Designing a minibinder for hypoxanthine phosphoribosyltransferase

Target, hypoxanthine phosphoribosyltransferase: MSVTKPPLESVLISESCLQNRICELGRQIFTDYKNQELVLLGVLRGSVLFFADLARAIFKAQHENQTREVALRFEFVQLMSYHDRTQPSTVQLIHGGSDYLKQRHVLIVEDIVDTGRTLNFLCEHLQTLNPKTVKVCTLLDKPSQRQVSVPIDYTGFEISDTFVVGYGLDYAQQYRNLPYIAVLGSI

Starting binder: RRRLSPEERAARRRLLARHLASVAADNGLFGVSPADIDRLLAVRSGEVSASPEEQEALRRMYEDLVEVLRDSPRGRQALRLMGRFIRNR

Predicted complex (target, then binder):
């Protein structure tokens, strides 16, 4: 008959916890970059909701301190693996990462980091563009899955190795717009 | 712990196949359709049988899929779901 999506097992991070933490991150980032230009560099596509809420949280922190500001520039990158049977898959940047980063402060905004390999590639690539600084903000971190050491400068939440959906993370495009993060049940 | 009917399992399999195809495409593998992956899942889980020729083609597809999916966090999670589905008959 119709497709039956797997149920959610539990709410892992409630909407209120997400928003409170994002506000905390926004205040910290505002403090660290006040009176400077900051490029928020969103990694498409799972980070979209986090990116938007984080940018608004930085503005809210700025509004509370009207004598200081952070000049935000919104940029995006898209990564893709290239598969060639004659060599190992490689991660490539198919959009973004050009001269607009030269001598600018760049904050990568990710939805989740696990092995660190994709993030490490992105950080190394961005350094070739001569930015002033490159730092990393991730909503979720799975440090138990780490294979490559990467510095993460702002972390929303550390989570265990579970399959999560919501707040930009999907299963077959389902659950992506949940205002919270949940554990996906048995498929 | 309720077991899925054959119809429910097939519906779950097709949904997983769509997810895997989407993740594979995001990781640069475009030539594998949801229907192809659905067939792969059905054969590897033992739900249907396949000729030796088809089994060899599906094996190659599986290897391509695994290689591409390991390149991102979304792909690695999808690989784990795929493994669980195949083992859970």
């Amino acid at each position: 008959m119709s497709v039956t999506k797997p149920p959610l097992e539990s709410v892992l991070i409630s909407e209120s916890c997400l928003q409170n933490r994002i506000c905390e991150l926004g205040r910290q980032i505002f403090t660290d970059y006040k009176n400077q230009e900051l490029v928020l560099l969103g990694v498409l596509r799972g980070s979209v909701l986090f990116f938007a809420d984080l940018a608004r949280a930085i503005f809210k922190a700025q509004h509370e301190n009207q004598t200081r500001e952070v000049a935000l520039r919104f940029e995006f990158v898209q990564l893709m693996s290239y598969h060639d049977r004659t060599q190992p898959s490689t991660v490539q940047l198919i959009h973004g990462g050009s001269d607009y980063l030269k001598q600018r402060h760049v904050l990568i905004v990710e939805d989740i980091v696990d092995t660190g390999r994709t993030l490490n590639f992105l950080c190394e690539h961005l350094q070739t563009l001569n930015p002033k600084t490159v730092k990393v903000c991730t909503l979720l971190d799975k440090p138990s899955q780490r294979q490559v050491s990467v510095p993460i400068d702002y972390t929303g939440f550390e989570i265990s190795d579970t399959f999560v959906v919501g707040y930009g993370l999907d299963y077959a495009q389902q659950y992506r717009n949940l205002p919270y993060i949940a554990v996906l049940g048995s498929i | 712990r309720r077991r899925l009917s054959p119809e429910e399992r097939a519906a779950r399999r097709r949904l997983l196949a769509r997810h895997l195809a989407s993740v594979a495409a995001d990781n640069g593998l475009f030539g594998v359709s949801p229907a192809d992956i659905d067939r792969l899942l059905a054969v590897r889980s033992g739900e249907v049988s396949a000729s030796p020729e088809e089994q060899e083609a599906l094996r190659r597809m599986y290897e391509d899929l695994v290689e591409v999916l390991r390149d991102s966090p979304r792909g690695r999670q999808a690989l784990r779901l795929m493994g669980r589905f195949i083992r859970n008959r």

All structures and changes in binding described here are computed predictions, not measurements.

1. What does V68A, in the binder's third helix, do to the starting design? Result: Computed binding is essentially unchanged. Val68 rests against target His83, whereas the shorter Ala only grazes it, so this nonpolar contact seems to contribute little. The starting design remains the current lead.

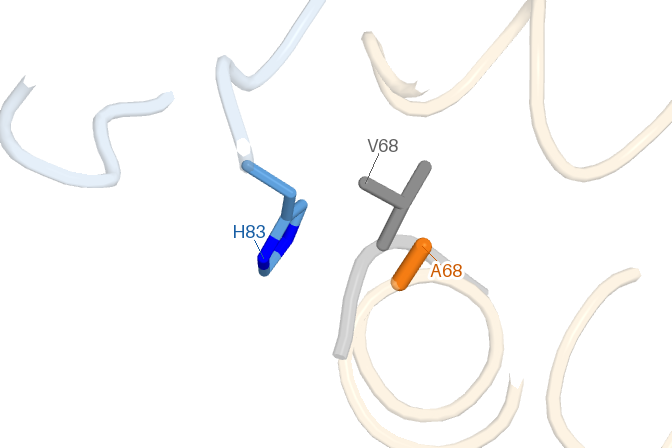
V68A beside target His83, with the old side chain in gray, the new one in orange and the target's residues in blue. In every panel, a dashed line is a polar contact in that particular model; some don't hold up in repeat predictions, and the text doesn't count them.

2. How does A78S, in helix 4, compare? Result: The modelled interface improves, and this mutant becomes the current lead. Ala78 has no consistent target contact, and Ser only brushes target Phe163. Binder Asp71 trades a backbone hydrogen bond to target Thr118 for a hydrogen bond to target His83. These small shifts do not clearly explain the gain.

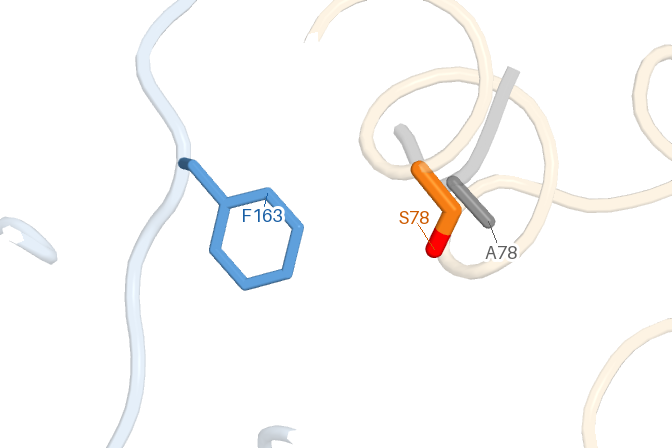
A78S with target Phe163.

3. What follows from V23K/D26E/V68A, across helices 1 and 3? Result: The modelled interaction gets stronger, and all three substitutions are carried forward. Val23 makes no lasting contact, but Lys forms a salt bridge with target Asp170, as binder Arg74 loses its own. Lys also lies near the like-charged target Arg176. Glu26 gives up Asp26's salt bridge to target Arg45, and position 68 shifts from target His83 to Tyr82. The lysine is a plausible contributor, though this mutant cannot separate the effects.

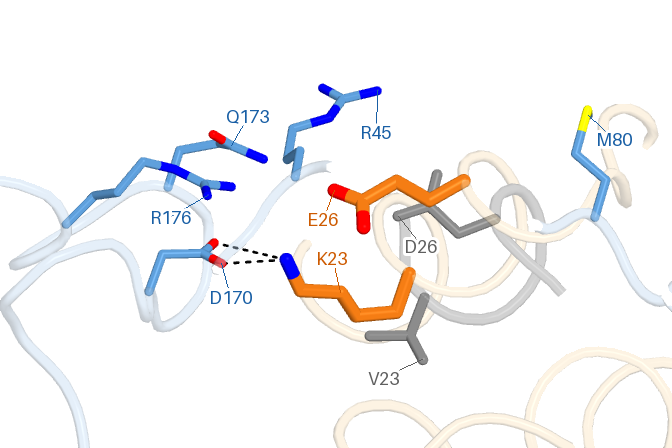
D26E and V23K with target Arg45, Met80, Asp170, Gln173 and Arg176.

4. What is the effect of P73F in helix 4? Result: It is computed to be unfavorable and is dropped. Pro73 lies against target Ile112 and Asp114; Phe keeps these neighbors and reaches target Lys142. However, binder Arg76 loses its hydrogen bond to target Thr115, and binder Asn27 and Asp71 lose backbone hydrogen bonds. The bulky ring may disturb how the binder sits.

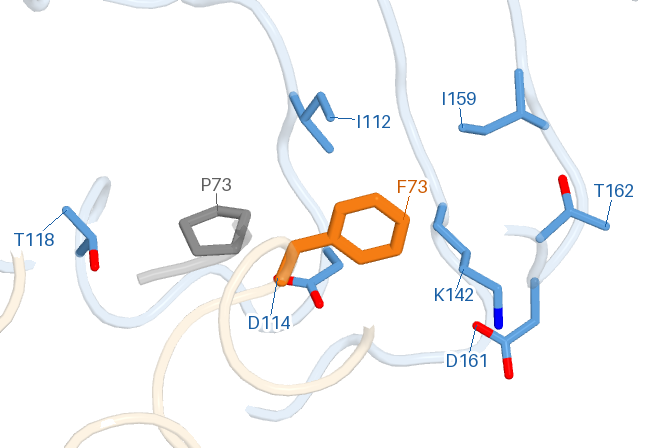
P73F among target residues including Ile112, Asp114 and Lys142.

5. How does L15F/H19N, in helix 1, fare? Result: Computed binding goes down, so the current lead stays. Phe15 retains the leucine's contacts and adds target Thr4, Pro6 and Gln174. Asn19, like His, touches target Tyr171 and Ala172 and hydrogen-bonds to the latter's backbone. Yet binder Arg12 loses its hold on target Thr4, and binder Leu16 leaves target Ile187. Added bulk may displace these neighbors, but neither substitution is tested alone.

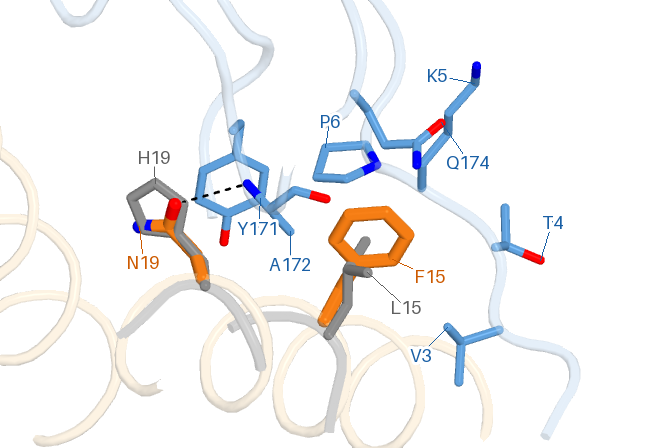
L15F and H19N with target residues including Thr4, Pro6, Tyr171 and Ala172.

6. Does R14K, also in helix 1, make a difference? Result: The modelled interface is about the same, and the substitution is not kept. Arg14 only skims target Met1, and Lys has no regular partner. The exchange preserves the charge at what appears to be a peripheral position.

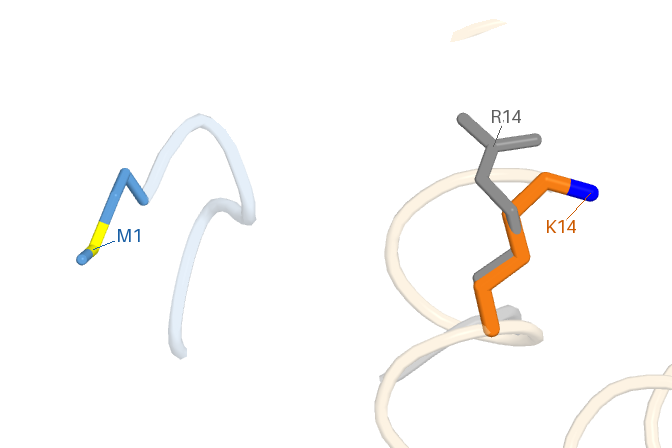
R14K near target Met1.

7. What happens with H19N/S22Q in the same helix? Result: The modelled interface deteriorates sharply, and the pair is discarded. Asn19 again preserves the histidine's contacts. Ser22 hydrogen-bonds to target Gln173, while the longer Gln lies against that residue and bonds instead to target Asp170, the partner of binder Lys23. Binder Arg74 also loses contact with target Phe163. Crowding near Asp170 is one possible cause, but H19N, present in both this mutant and mutant 5, is also suspect.

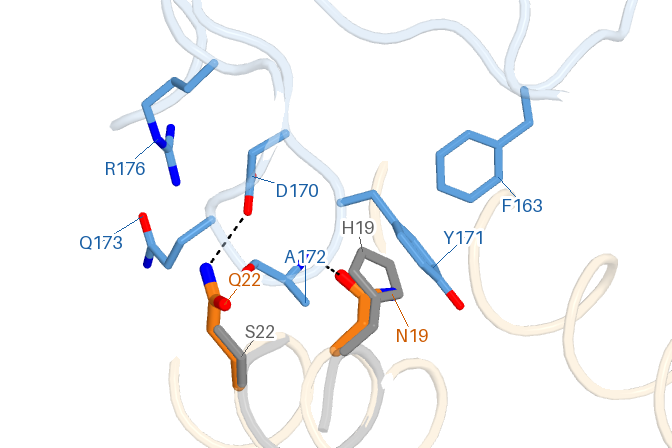
H19N and S22Q with target residues including Asp170, Tyr171, Ala172 and Gln173.

8. How does K23L/Q77F, in helices 1 and 4, compare with the current lead? Result: The pair is expected to hurt and is not adopted. Uncharged Leu23 forfeits the salt bridge to target Asp170. Gln77 touches target Phe163, and Phe extends this to target Lys142, Asp161 and Thr162, while binder Arg12 loses target Thr4 and Pro6. The wider aromatic contact apparently fails to offset the losses, though its own effect is unknown.

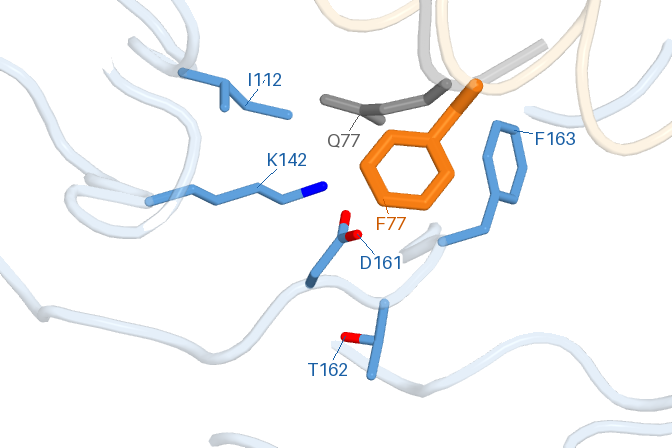
Q77F with target Ile112, Lys142, Asp161, Thr162 and Phe163.

9. What comes of L29P/R80K, in the loop after helix 1 and in helix 4? Result: Computed binding goes up, making this mutant the current lead. Leu29 leans on target Tyr82, whereas Pro only grazes target His83. Lys80 keeps the arginine's salt bridge to target Asp161, adds a hydrogen bond to target Gln145, and avoids the close approach to positively charged target Lys142. Reduced repulsion could explain the gain, as could a stiffer loop.

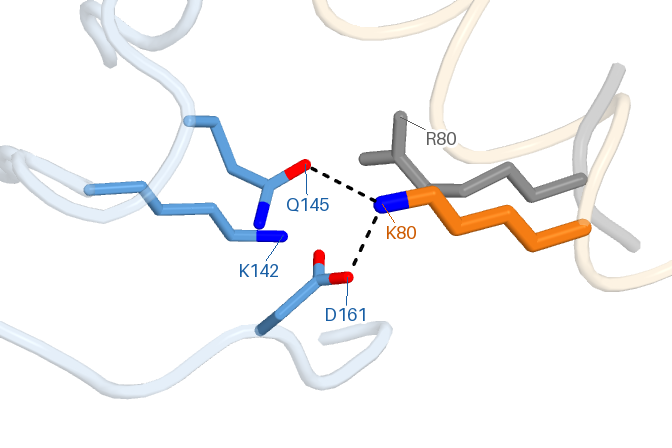
R80K with target Lys142, Gln145 and Asp161.

10. What does A68I do in helix 3? Result: The modelled interaction holds level, and Ala stays. In the current lead Ala68 touches target His83, but the larger Ile finds no stable contact. Together with mutant 1, this suggests that nonpolar side-chain size matters little here.

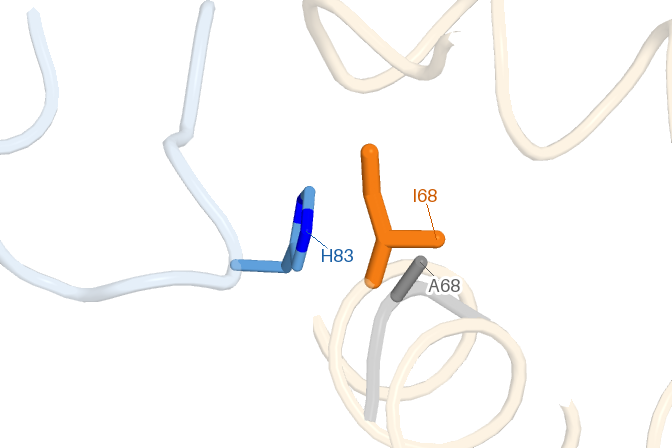
A68I near target His83.

11. How does R76H, in helix 4, turn out? Result: The modelled interaction gets much weaker, and Arg is retained. Arg76 forms a salt bridge with target Asp114 and a hydrogen bond with target Thr115. His still touches Thr115 and bonds to target Gln145, but loses both original polar links. Shorter and mostly uncharged, it probably cannot replace arginine's pairing with the aspartate.

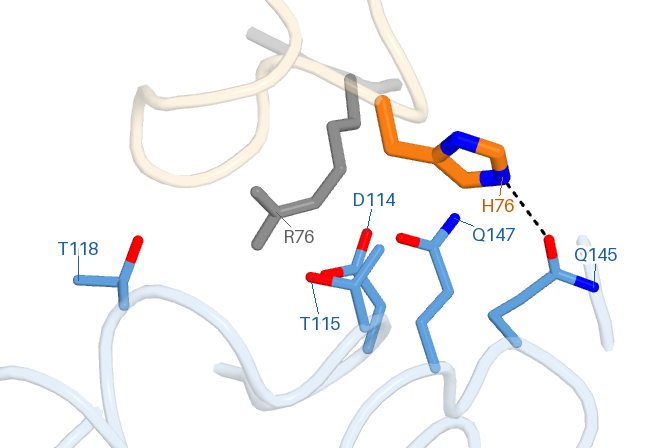
R76H with target residues including Asp114, Thr115 and Gln145.

12. What about H19Y/F30H, in helix 1 and the following loop? Result: The pair is computed to be strongly unfavorable and is set aside. Tyr19 keeps target Tyr171 and Ala172 as neighbors and adds target Phe163, but lacks the histidine's hydrogen bond to the Ala172 backbone. Phe30 lies against target His83, a contact His30 does not maintain. Either loss could be responsible.

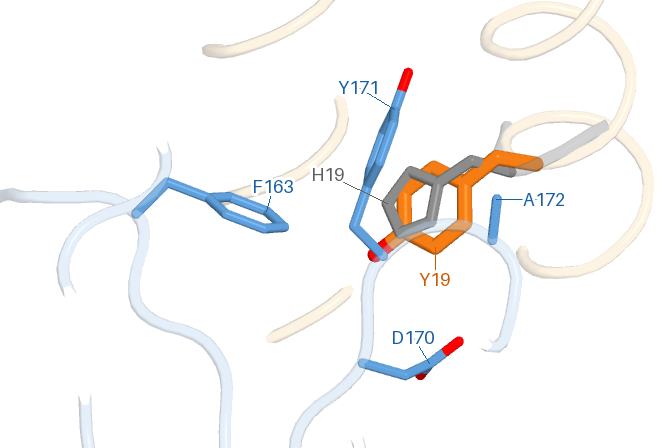
H19Y with target Phe163, Asp170, Tyr171 and Ala172.

13. What is the effect of K23S alone, in helix 1? Result: The modelled interface deteriorates, so Lys stays. Short, neutral Ser loses the salt bridge to target Asp170 and makes no replacement contact. This single substitution isolates the lysine's predicted value, suggesting that attraction to Asp170 outweighs repulsion from target Arg176.

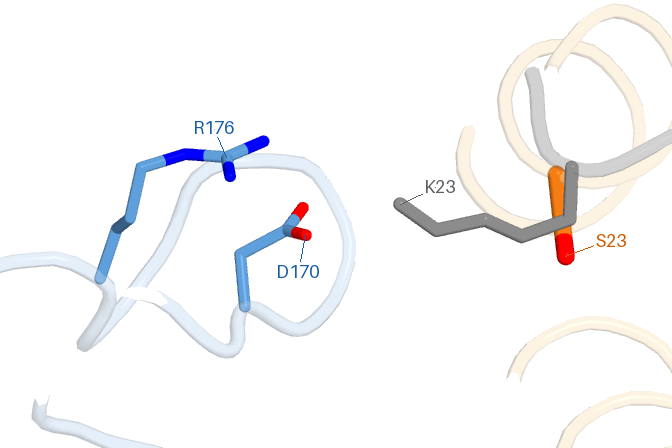
K23S with target Asp170 and Arg176.

14. How does K23I/R76G, in helices 1 and 4, perform? Result: Computed binding falls steeply, and neither substitution is kept. Ile23 cannot pair with target Asp170. Gly76 offers only a backbone hydrogen bond to target Asp114 in place of the arginine's salt bridge and its contacts with target Thr115. A new salt bridge from binder Glu67 to target Arg117 does not rescue the mutant. The decline agrees with mutants 11 and 13, although glycine may also loosen the helix.

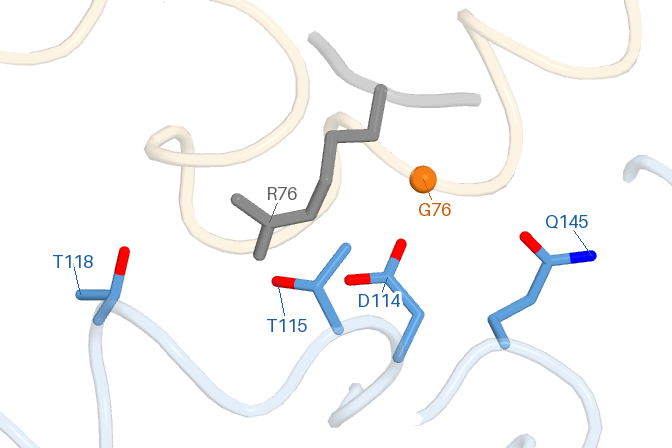
R76G with target Asp114, Thr115, Thr118 and Gln145.

15. What does P29L/P73A/R84K, in the loop and helix 4, change? Result: Computed binding barely moves, and the current lead stands. Leu29 regains target Tyr82 in place of the proline's glancing contact with target His83. Ala73 only brushes target Asp114, on which Pro rests, and position 84 stays clear of the target as Arg or Lys. Neither proline appears essential, though opposing effects could cancel.

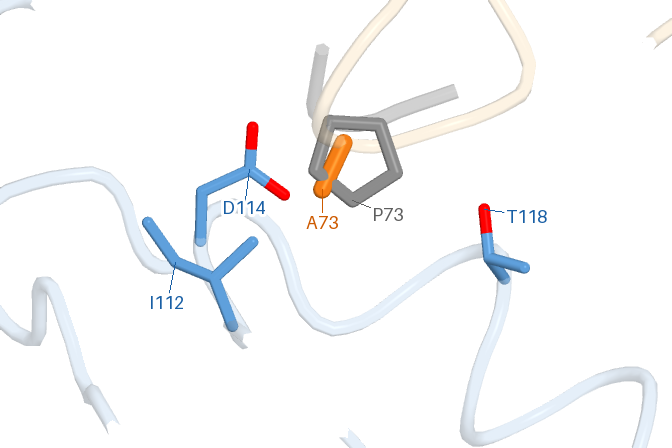
P73A with target Ile112, Asp114 and Thr118.

16. What happens when K23V/P29L/K80R restores starting residues in helix 1, the loop and helix 4? Result: The combination is expected to hurt badly and is not kept. Val23 loses target Asp170, and Leu29 makes no consistent contact this time. Arg80 retains the salt bridge to target Asp161 but loses target Gln145 and again approaches target Lys142. Since P29L is tolerated in mutant 15, positions 23 and 80 are the likelier causes.

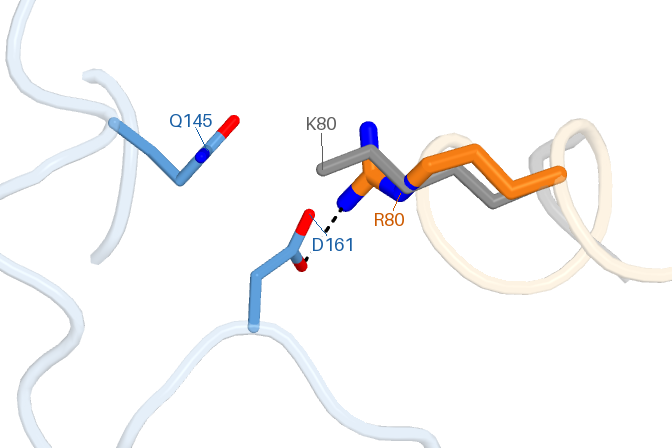
K80R with target Gln145 and Asp161.

The best design overall is mutant 9, which carries V23K/D26E/L29P/V68A/A78S/R80K. Its interface is confidently predicted, and its computed binding is far better than that of the starting design.

Final binder: RRRLSPEERAARRRLLARHLASKAAENGPFGVSPADIDRLLAVRSGEVSASPEEQEALRRMYEDLVEALRDSPRGRQSLKLMGRFIRNR

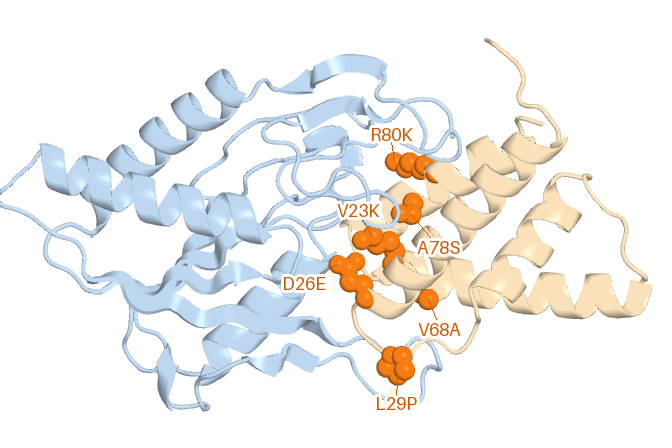
The final complex, with the target in pale blue, the binder in pale orange and side chains that differ from the start as orange spheres.

For this target, the predictions favor long, positively charged binder side chains facing its aspartates. Arg76 at target Asp114 and Lys23 at target Asp170 have the clearest support. Lys80 at target Asp161 may suit better than Arg, though it never changes alone. The models also favor keeping Ser78, for unclear reasons, and His19 against target Tyr171 and Ala172, although His19 is only replaced alongside other substitutions.

Binder Leu15, Leu16 and Leu81 supply nonpolar packing around target Tyr171, while binder Arg12 and Arg74 hydrogen-bond to the target's backbone; of these, only Leu15 is varied. Binder positions 14 and 68 tolerate the replacements tried. The predictions argue against neutral residues at 23 and 76, a bulky ring at 73, and enlarging side chains merely to touch more of the target.